# Designing a minibinder against a Methylomonas integrase

An arginine, long and positively charged, sits on a helix of our target, an integrase from Methylomonas. Around it, the site mixes polar helical residues with loops that carry valine, leucines and acidic side chains.

The target sequence, which may be one domain of the protein: MAIHQDENGIWHVQVQRKGIPRIRRRGFLSKDAAIVFERNYLEKHRAAAGSSGDGRLLSELIELWFVRHGAHLVDGKRQRRELLSIAAELKNPVASRLSRDQFLAYRYGKTRQADTAGLRLFNQAHHGLIAMFNRLRNLREIDYTSPVCDLDLIEL

The starting binder, a helical minibinder of 68 residues: DDVYDRLLAEVDRLAAKHGLSESEYWKVRGYLSEEGYDLKLALSDEEFYRVGRRLIEEDVRRILRRRQ

Folding the sequences together gives this model.
């Protein structure tokens, strides 16, 4: 049983599912608190694991995007260079495993001392990644939604 | 590349002038990137600049009308 109450009335959560790191967490004072924790844990790891079959690197998706779409844009070569630079800064992760937290850490490092021009430059990078992932999904080249696509651009 | 950069500068100017949101700004840049491909193939640099400026202005006008 994933959620159970012990003899002292304290709630426990144990998650044991394929593809998700096992965890046991104790000390919940209510069943609802344990349920919320379980949902958040499963959601966090479902997003990270939901694309485990797609092992392509971010740079490989960028090249596919260029062949299928970017080569036909006025500024496609420039966008390709910018995307590959972003991939290098992120240390070229497996694209399906690029997490919300990883991208937010990257954003913090790039923007912590930025002026307005620097913030707009970061928004250009972020928008480029969103557009690439969305295009590949529309072309049926990937079957997942990157967490990058769910993050808002910085308000200027 | 030189002419396209001049058009991007025009997008930046109009975005500042009319206070475009980031979403609106990227919509205008997206149009220029997509529609400009065929135009750049067919037009001289100066013609591409003139047509590109007109398209940018029309896109911005359309966005401003939708704010109503």
């Amino acid at each position: 049983m994933a959620i159970h109450q012990d003899e002292n009335g304290i709630w426990h959560v144990q998650v044991q599912r394929k593809g998700i790191p096992r965890i046991r967490r104790r000390g919940f004072l209510s069943k609802d608190a344990a349920i919320v924790f379980e949902r958040n844990y499963l959601e966090k790891h479902r997003a990270a694991a939901g694309s485990s079959g797609d092992g392509r690197l971010l740079s490989e998706l960028i090249e596919l995007w260029f062949v299928r779409h970017g080569a036909h844009l006025v500024d496609g070569k420039r966008q390709r260079r910018e995307l590959l630079s972003i991939a290098a800064e992120l240390k070229n992760p497996v694209a399906s495993r690029l997490s919300r937290d990883q991208f937010l850490a990257y954003r913090y490092g790039k923007t912590r001392q930025a002026d307005t021009a620097g913030l707009r430059l970061f928004n250009q990078a972020h928008h480029g990644l969103i557009a690439m992932f969305n295009r590949l999904r529309n072309l049926r080249e990937i079957d997942y939604t990157s967490p990058v696509c769910d993050l808002d651009l910085i308000e200027l | 590349d030189d002419v396209y950069d001049r058009l991007l500068a025009e997008v930046d100017r109009l975005a500042a002038k009319h206070g475009l949101s980031e979403s609106e700004y990227w919509k205008v840049r997206g149009y220029l990137s997509e529609e400009g491909y065929d135009l750049k193939l067919a037009l001289s640099d100066e013609e591409f600049y003139r047509v590109g400026r007109r398209l940018i202005e029309e896109d911005v006008r359309r966005i401003l009308r939708r704010r109503q």

Nothing here has been tested at the bench: every structure and every effect on binding is a model's prediction. The starting binder cannot be placed on the target with confidence. Each mutant makes one replacement in the best design so far and is compared with that design. Only improvements are carried forward.

## 1. Mutant W26->Q

The change is W26->Q, in the binder's second helix, and the predicted hold on the target is looser. A large aromatic side chain gives way to a smaller polar one. Neither version has a reliable position on the target, so contacts cannot explain the difference. W26 stays.

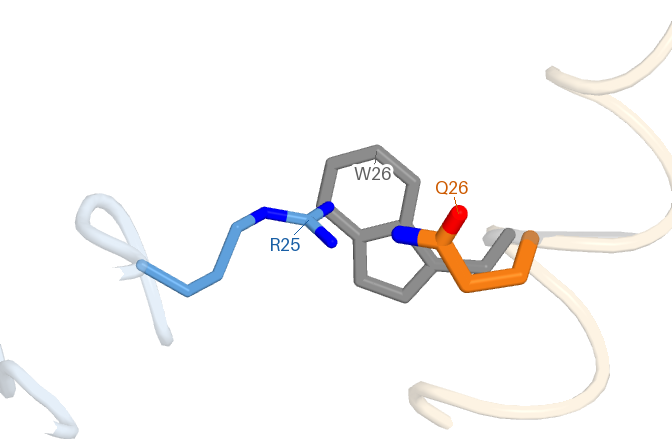
W26->Q near target R25, with the old binder laid onto the new pose; close-ups show the old side chain in gray, the new in orange and target residues in blue. In every panel, a dashed line is a polar contact in that particular model; the text goes by what most predictions agree on, which may be fewer bonds.

## 2. Mutant D59->K

The computed outcome of D59->K, in the third helix, is a more stable complex. The binder now settles into a definite pose, although K59 makes no steady contact with the target. Any benefit is presumably indirect, perhaps from reversing a charge beside the binder's acidic E57 and E58. This mutant becomes the best design so far.

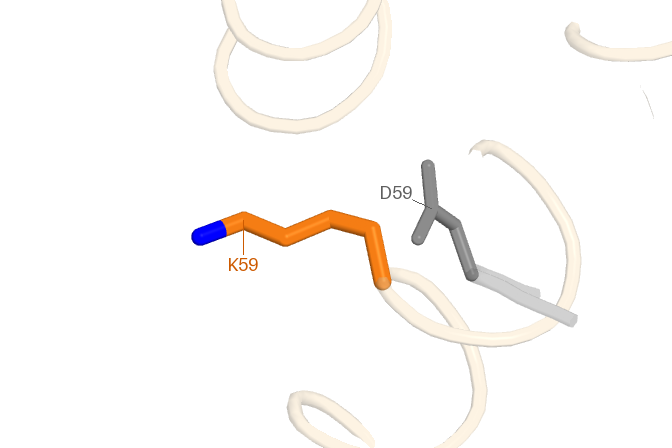
D59->K, with no target residue close enough to draw.

## 3. Mutant L32->W

Our calculations indicate that L32->W strongly disfavors complex formation. L32, in the second helix, only grazes target V74, and with tryptophan the pose becomes uncertain. So slight a contact explains little, but the bulky ring may disturb the binder's own packing. We keep L32.

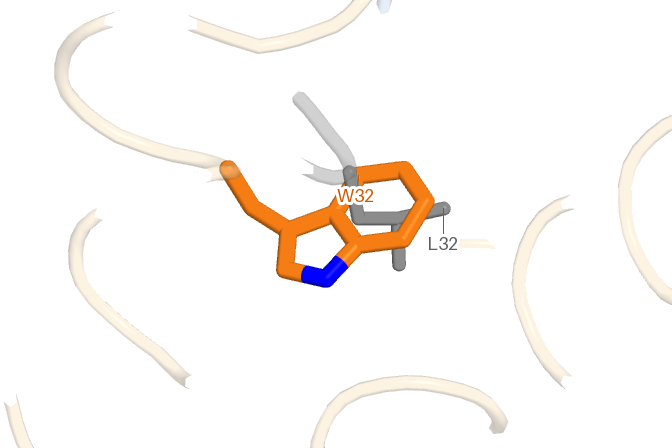
L32->W, with no target residue within drawing range.

## 4. Mutant W26->Q

The change is again W26->Q, now alongside K59, and the predicted hold is tighter. W26 lies against target N123, Q124, H127 and L153. Glutamine keeps only Q124 and H127, and binder Y25 loses a hydrogen bond to target R120.

Lost contacts do not explain a gain, though a smaller amide may suit this largely polar patch once the binder is seated there. Recall that the same replacement fares worse without K59: its effect depends on the background. The best design so far now carries K59 and Q26.

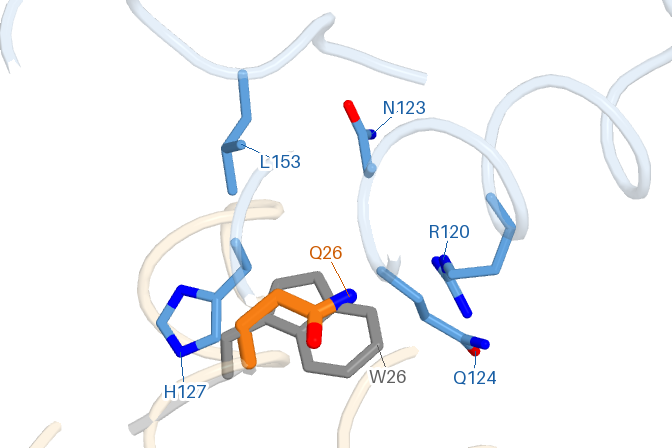
W26->Q beside target R120, N123, Q124, H127 and L153.

## 5. Mutant R29->Y

R29->Y is predicted to destabilize the complex greatly. R29, in the second helix, rests against target Q124 and hydrogen-bonds to it, whereas the tyrosine mutant has no dependable pose. A rigid ring probably cannot reproduce the reach and bonding geometry of arginine. R29 is retained.

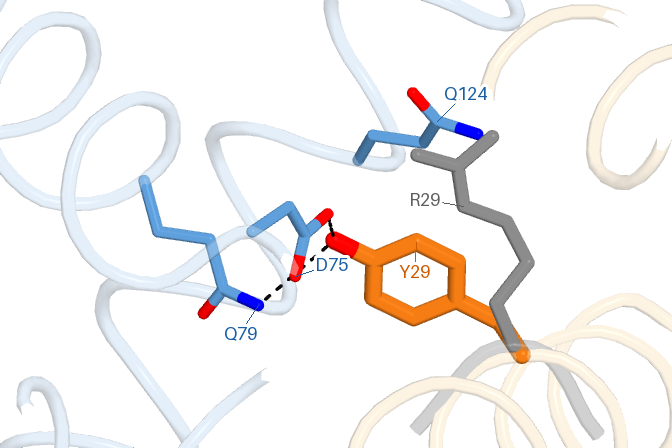
R29->Y with target D75, Q79 and Q124.

## 6. Mutant Y25->K

In our calculations, Y25->K weighs heavily against complex formation. The ring of Y25, in the second helix, lies against target R120; with lysine, the binder's placement is unresolved. Aromatic rings are good partners for arginine, and lysine likely trades that pairing for repulsion between positive charges. Y25 stays.

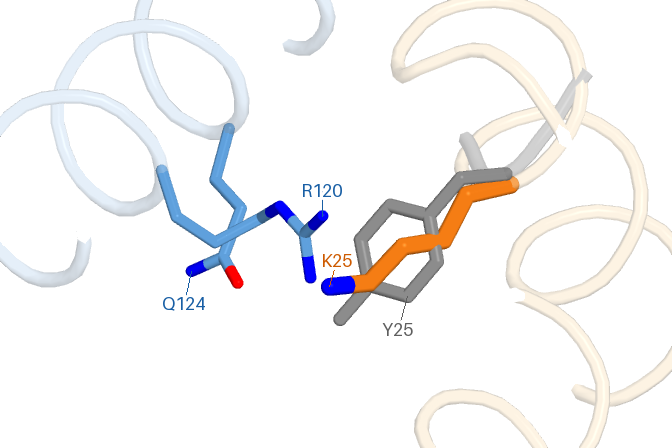
Y25->K near target R120 and Q124, with the mutant laid onto the earlier pose.

## 7. Mutant F48->L

With the change F48->L, the modelled hold is much looser. F48, in the third helix, just brushes target V74, and the leucine mutant cannot be placed reliably. The effect is out of proportion to the contact, so the ring may chiefly support the binder's fold. We keep F48.

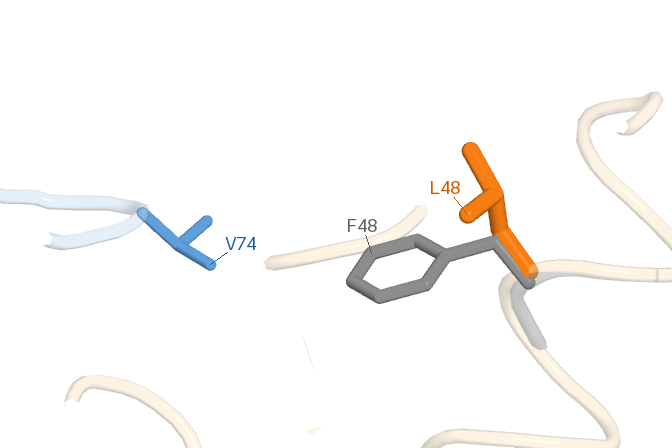
F48->L near target V74, with the mutant laid onto the earlier pose.

## 8. Mutant Q26->R

The predicted outcome of Q26->R is a far less stable complex. Q26 sits against target Q124 and H127, while arginine leaves the pose in doubt. With K59 present, glutamine outperforms both tryptophan and arginine, which suggests limited room here. A positive charge near target R120 may add to the cost. Q26 remains.

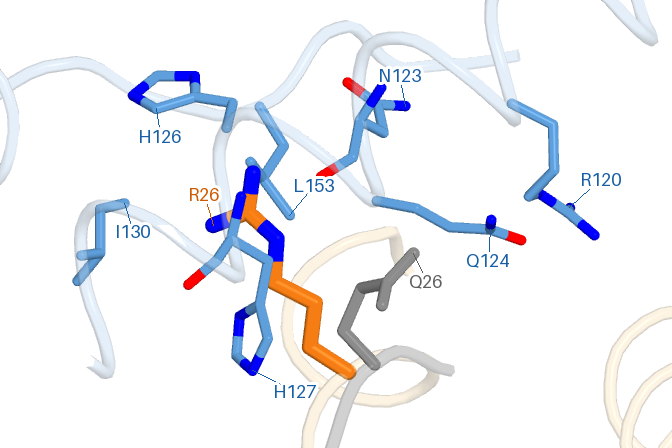
Q26->R among target R120, N123, Q124, H127 and L153, with the mutant laid onto the earlier pose.

## 9. Mutant S23->F

Our calculations indicate that S23->F disfavors complex formation. S23, early in the second helix, barely reaches target L153, whereas phenylalanine presses against both L153 and H127. The added contact does not explain the loss, and it reminds us that touching more of the target need not help. S23 stays.

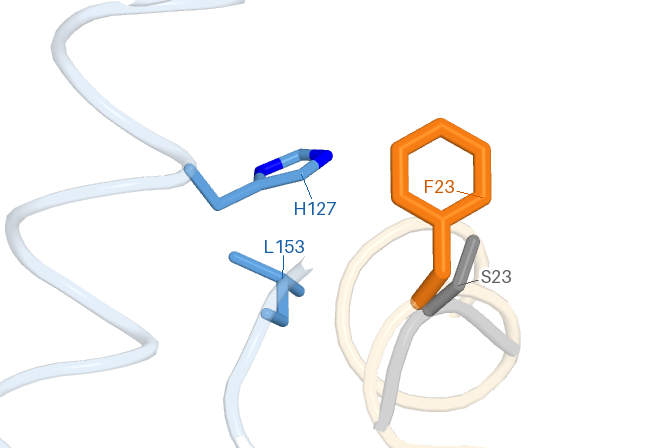
S23->F beside target H127 and L153.

## 10. Mutant R29->M

The change is R29->M, and the expected hold is much looser. In place of arginine's packing and hydrogen bond with target Q124, we get no trustworthy pose. Methionine is long and flexible but lacks the charged, hydrogen-donating tip. Together with the tyrosine result, this suggests that the tip matters. We keep R29.

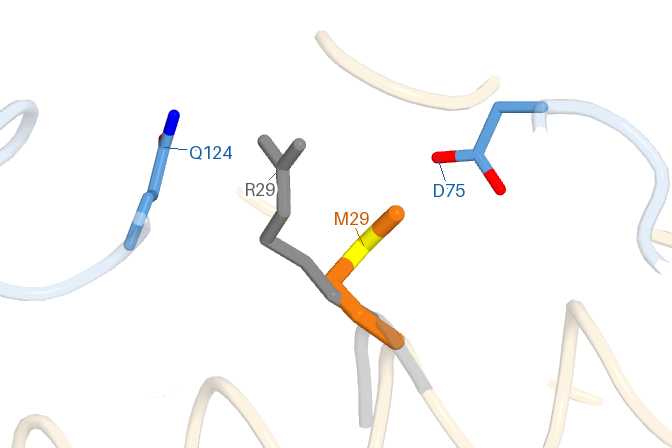
R29->M near target D75 and Q124, with the mutant laid onto the earlier pose.

## 11. Mutant D12->Y

D12->Y is computed to destabilize the complex severely. D12, in the first helix, forms a salt bridge with target R120, and with tyrosine the binder has no settled position. A neutral ring cannot supply that charge pairing, which plausibly accounts for the loss. D12 is retained.

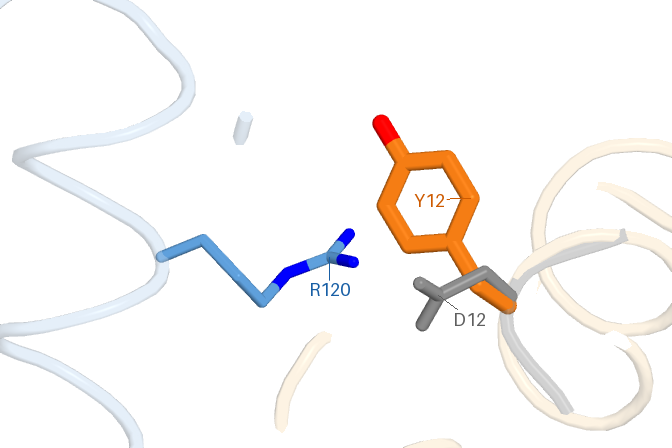
D12->Y near target R120, with the mutant laid onto the earlier pose.

## 12. Mutant E22->L

By our calculations, E22->L strongly disfavors complex formation. E22, at the start of the second helix, makes a salt bridge with target R120 and a hydrogen bond to N123, and it nestles against both as well as L153 and L156. The leucine mutant yields no reliable pose. Leucine might suit the two target leucines, but it can make neither polar interaction. E22 stays.

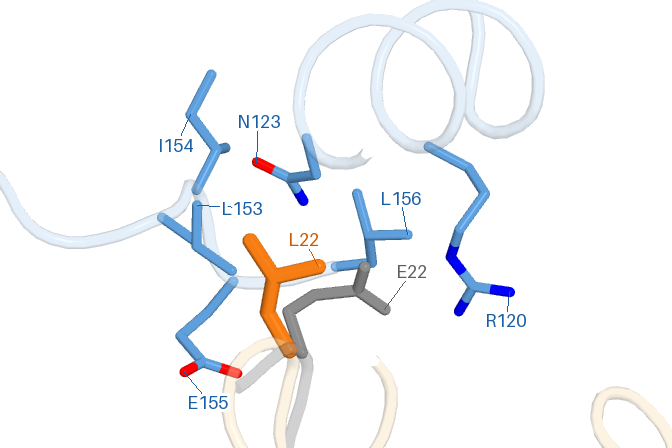
E22->L among target R120, N123, L153 and L156, with the mutant laid onto the earlier pose.

## 13. Mutant E22->D

For the change E22->D, the predicted hold is much looser. Aspartate keeps the hydrogen bond to target N123 and the contact with L156, but loses the salt bridge to R120 and the packing against R120, N123 and L153. Binder Y25 also loses its contact with R120. The charge is the same and the side chain is one carbon shorter, so reach appears to matter as well. We keep E22.

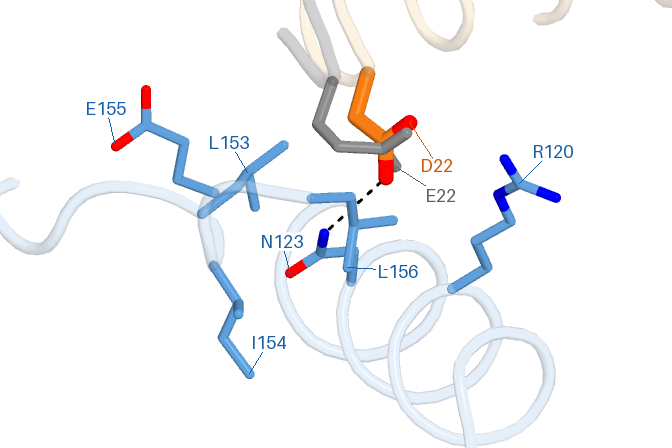
E22->D with target R120, N123, L153 and L156.

## 14. Mutant E22->R

The modelled outcome of E22->R is a much less stable complex. Glutamate's network around target R120 and N123 gives way to an uncertain pose. Arginine has ample length, but it would bring a positive charge up to R120. All three replacements fit the inference that this position needs negative charge and sufficient reach together. E22 remains.

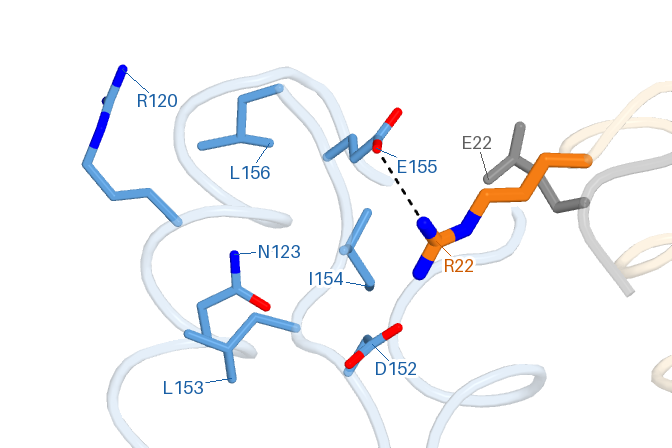
E22->R among target R120, N123 and the loop from D152 to L156.

## 15. Mutant Y4->L

Our calculations show Y4->L working strongly against complex formation. Y4, in the first helix, lies on target V74 and D75 and hydrogen-bonds to D75. With leucine, the binder is no longer placed with confidence. Leucine is hydrophobic too, but lacks the broad ring and the hydroxyl, and this mutant cannot tell us which matters more. Y4 stays.

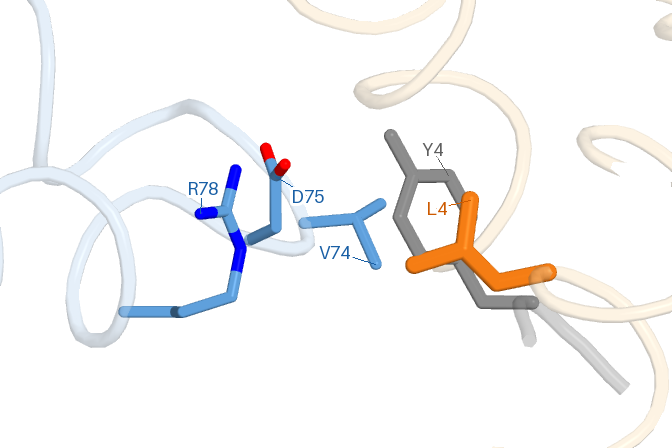
Y4->L beside target V74, D75 and R78.

## 16. Mutant D1->E

The change is D1->E, at the binder's N-terminus, and the computed hold is looser. D1 makes a glancing contact with target V74, while glutamate has no lasting contact at all. The charge is conserved, and so small a difference in contacts offers little explanation. We keep D1.

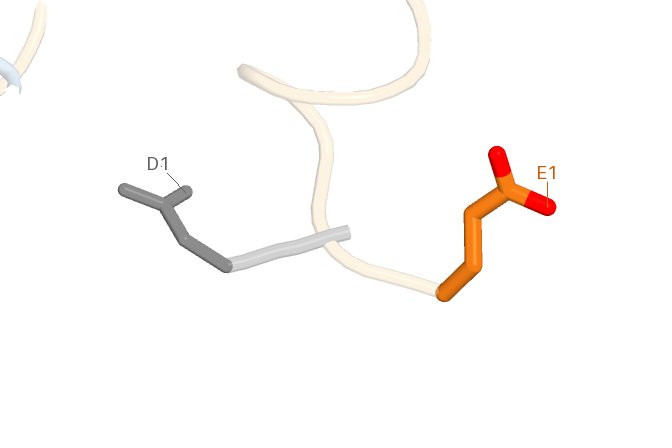
D1->E, with the old binder laid onto the new pose and no target residue close enough to draw.

## 17. Mutant G30->E

G30->E is predicted to stabilize the complex greatly. G30, in the middle of the second helix, has no steady target contact, and glutamate only lightly touches target H127 and A131. Elsewhere, binder E22 gains packing against target E155, while Y4 loses its hydrogen bond to D75.

These modest shifts hardly explain so large a gain. Glycine is a poor helix former, so glutamate may steady the helix that carries most of the interface. E30 joins K59 and Q26 in the best design so far.

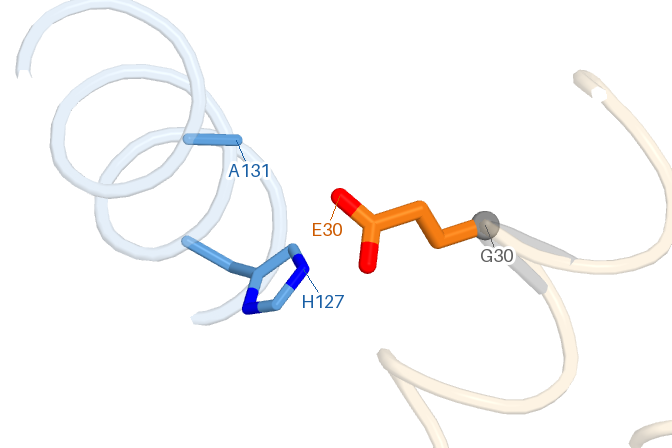
G30->E beside target H127 and A131.

## 18. Mutant S21->T

Our calculations indicate that S21->T is roughly neutral toward complex formation. In the loop before the second helix, either residue just skims target E155. Binder R29 loses its packing against Q124, at no evident cost. Both side chains are small hydroxyl bearers that can cap a helix, which may explain the tolerance. With nothing gained, S21 stays.

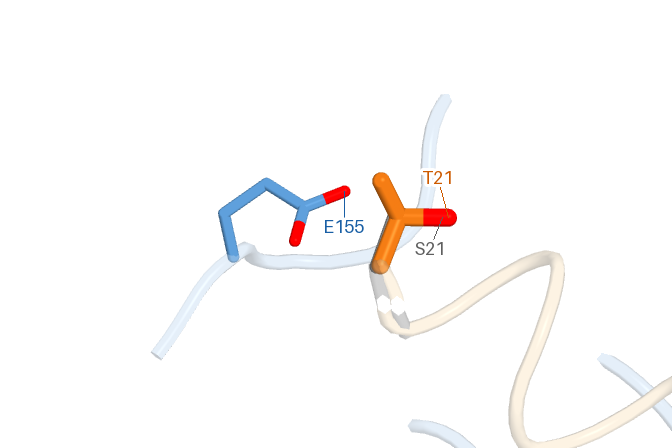
S21->T beside target E155.

## 19. Mutant Y37->R

The change is Y37->R, and the predicted hold is much looser. Y37, late in the second helix, covers target H72, L73 and V74. Arginine keeps the first two but loses V74, and although binder Y4 regains its hydrogen bond to D75, that does not compensate. This partly hydrophobic loop seems to prefer a broad ring to a charged chain. Y37 is retained.

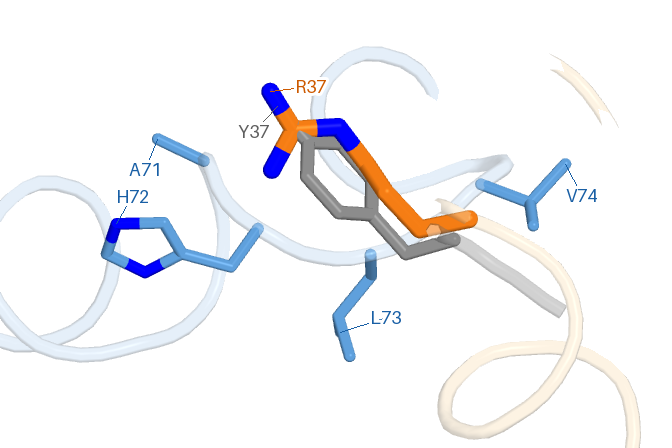
Y37->R against target A71, H72, L73 and V74.

## What this target wants from a binder

The best design overall is mutant 17, which carries W26->Q, G30->E and D59->K: DDVYDRLLAEVDRLAAKHGLSESEYQKVREYLSEEGYDLKLALSDEEFYRVGRRLIEEKVRRILRRRQ

It is predicted to bind far better than the starting design, and its interface is modelled with confidence.

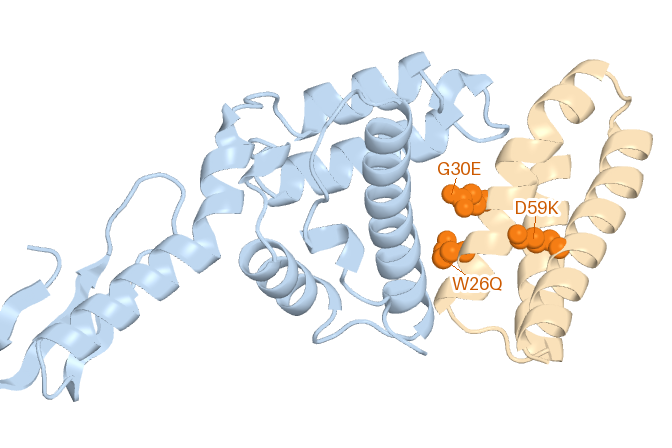
The final complex, with the target in pale blue, the binder in pale orange and side chains that differ from the start as orange spheres.

The predictions favor a binder whose second helix spans two patches. At the first, around target R120, N123 and Q124, they favor glutamate at binder position 22, with the charge and length to pair with R120 while reaching N123 and the loop from L153 to L156. They also favor an aromatic Y25 against R120, an acidic D12, a neutral Q26 of moderate size against Q124, H127 and L153, and a hydrogen-bonding R29 at Q124.

At the second patch, the target loop from H72 to D75, they favor tyrosine rings at binder positions 4 and 37. Binder S33 hydrogen-bonds to target V74 backbone to backbone, and also to D75 and Q79, while binder E34 rests on L73 and forms a salt bridge with R135. Neither position is varied here, so their preferences are unknown.

Residues with little or no target contact count too: the predictions favor E30 over glycine, K59 over aspartate, and leaving L32 and F48 in place. They disfavor positive charge near target R120, shortening or neutralizing E22, giving up the interface tyrosines, and adding bulky rings at binder positions 23 or 32.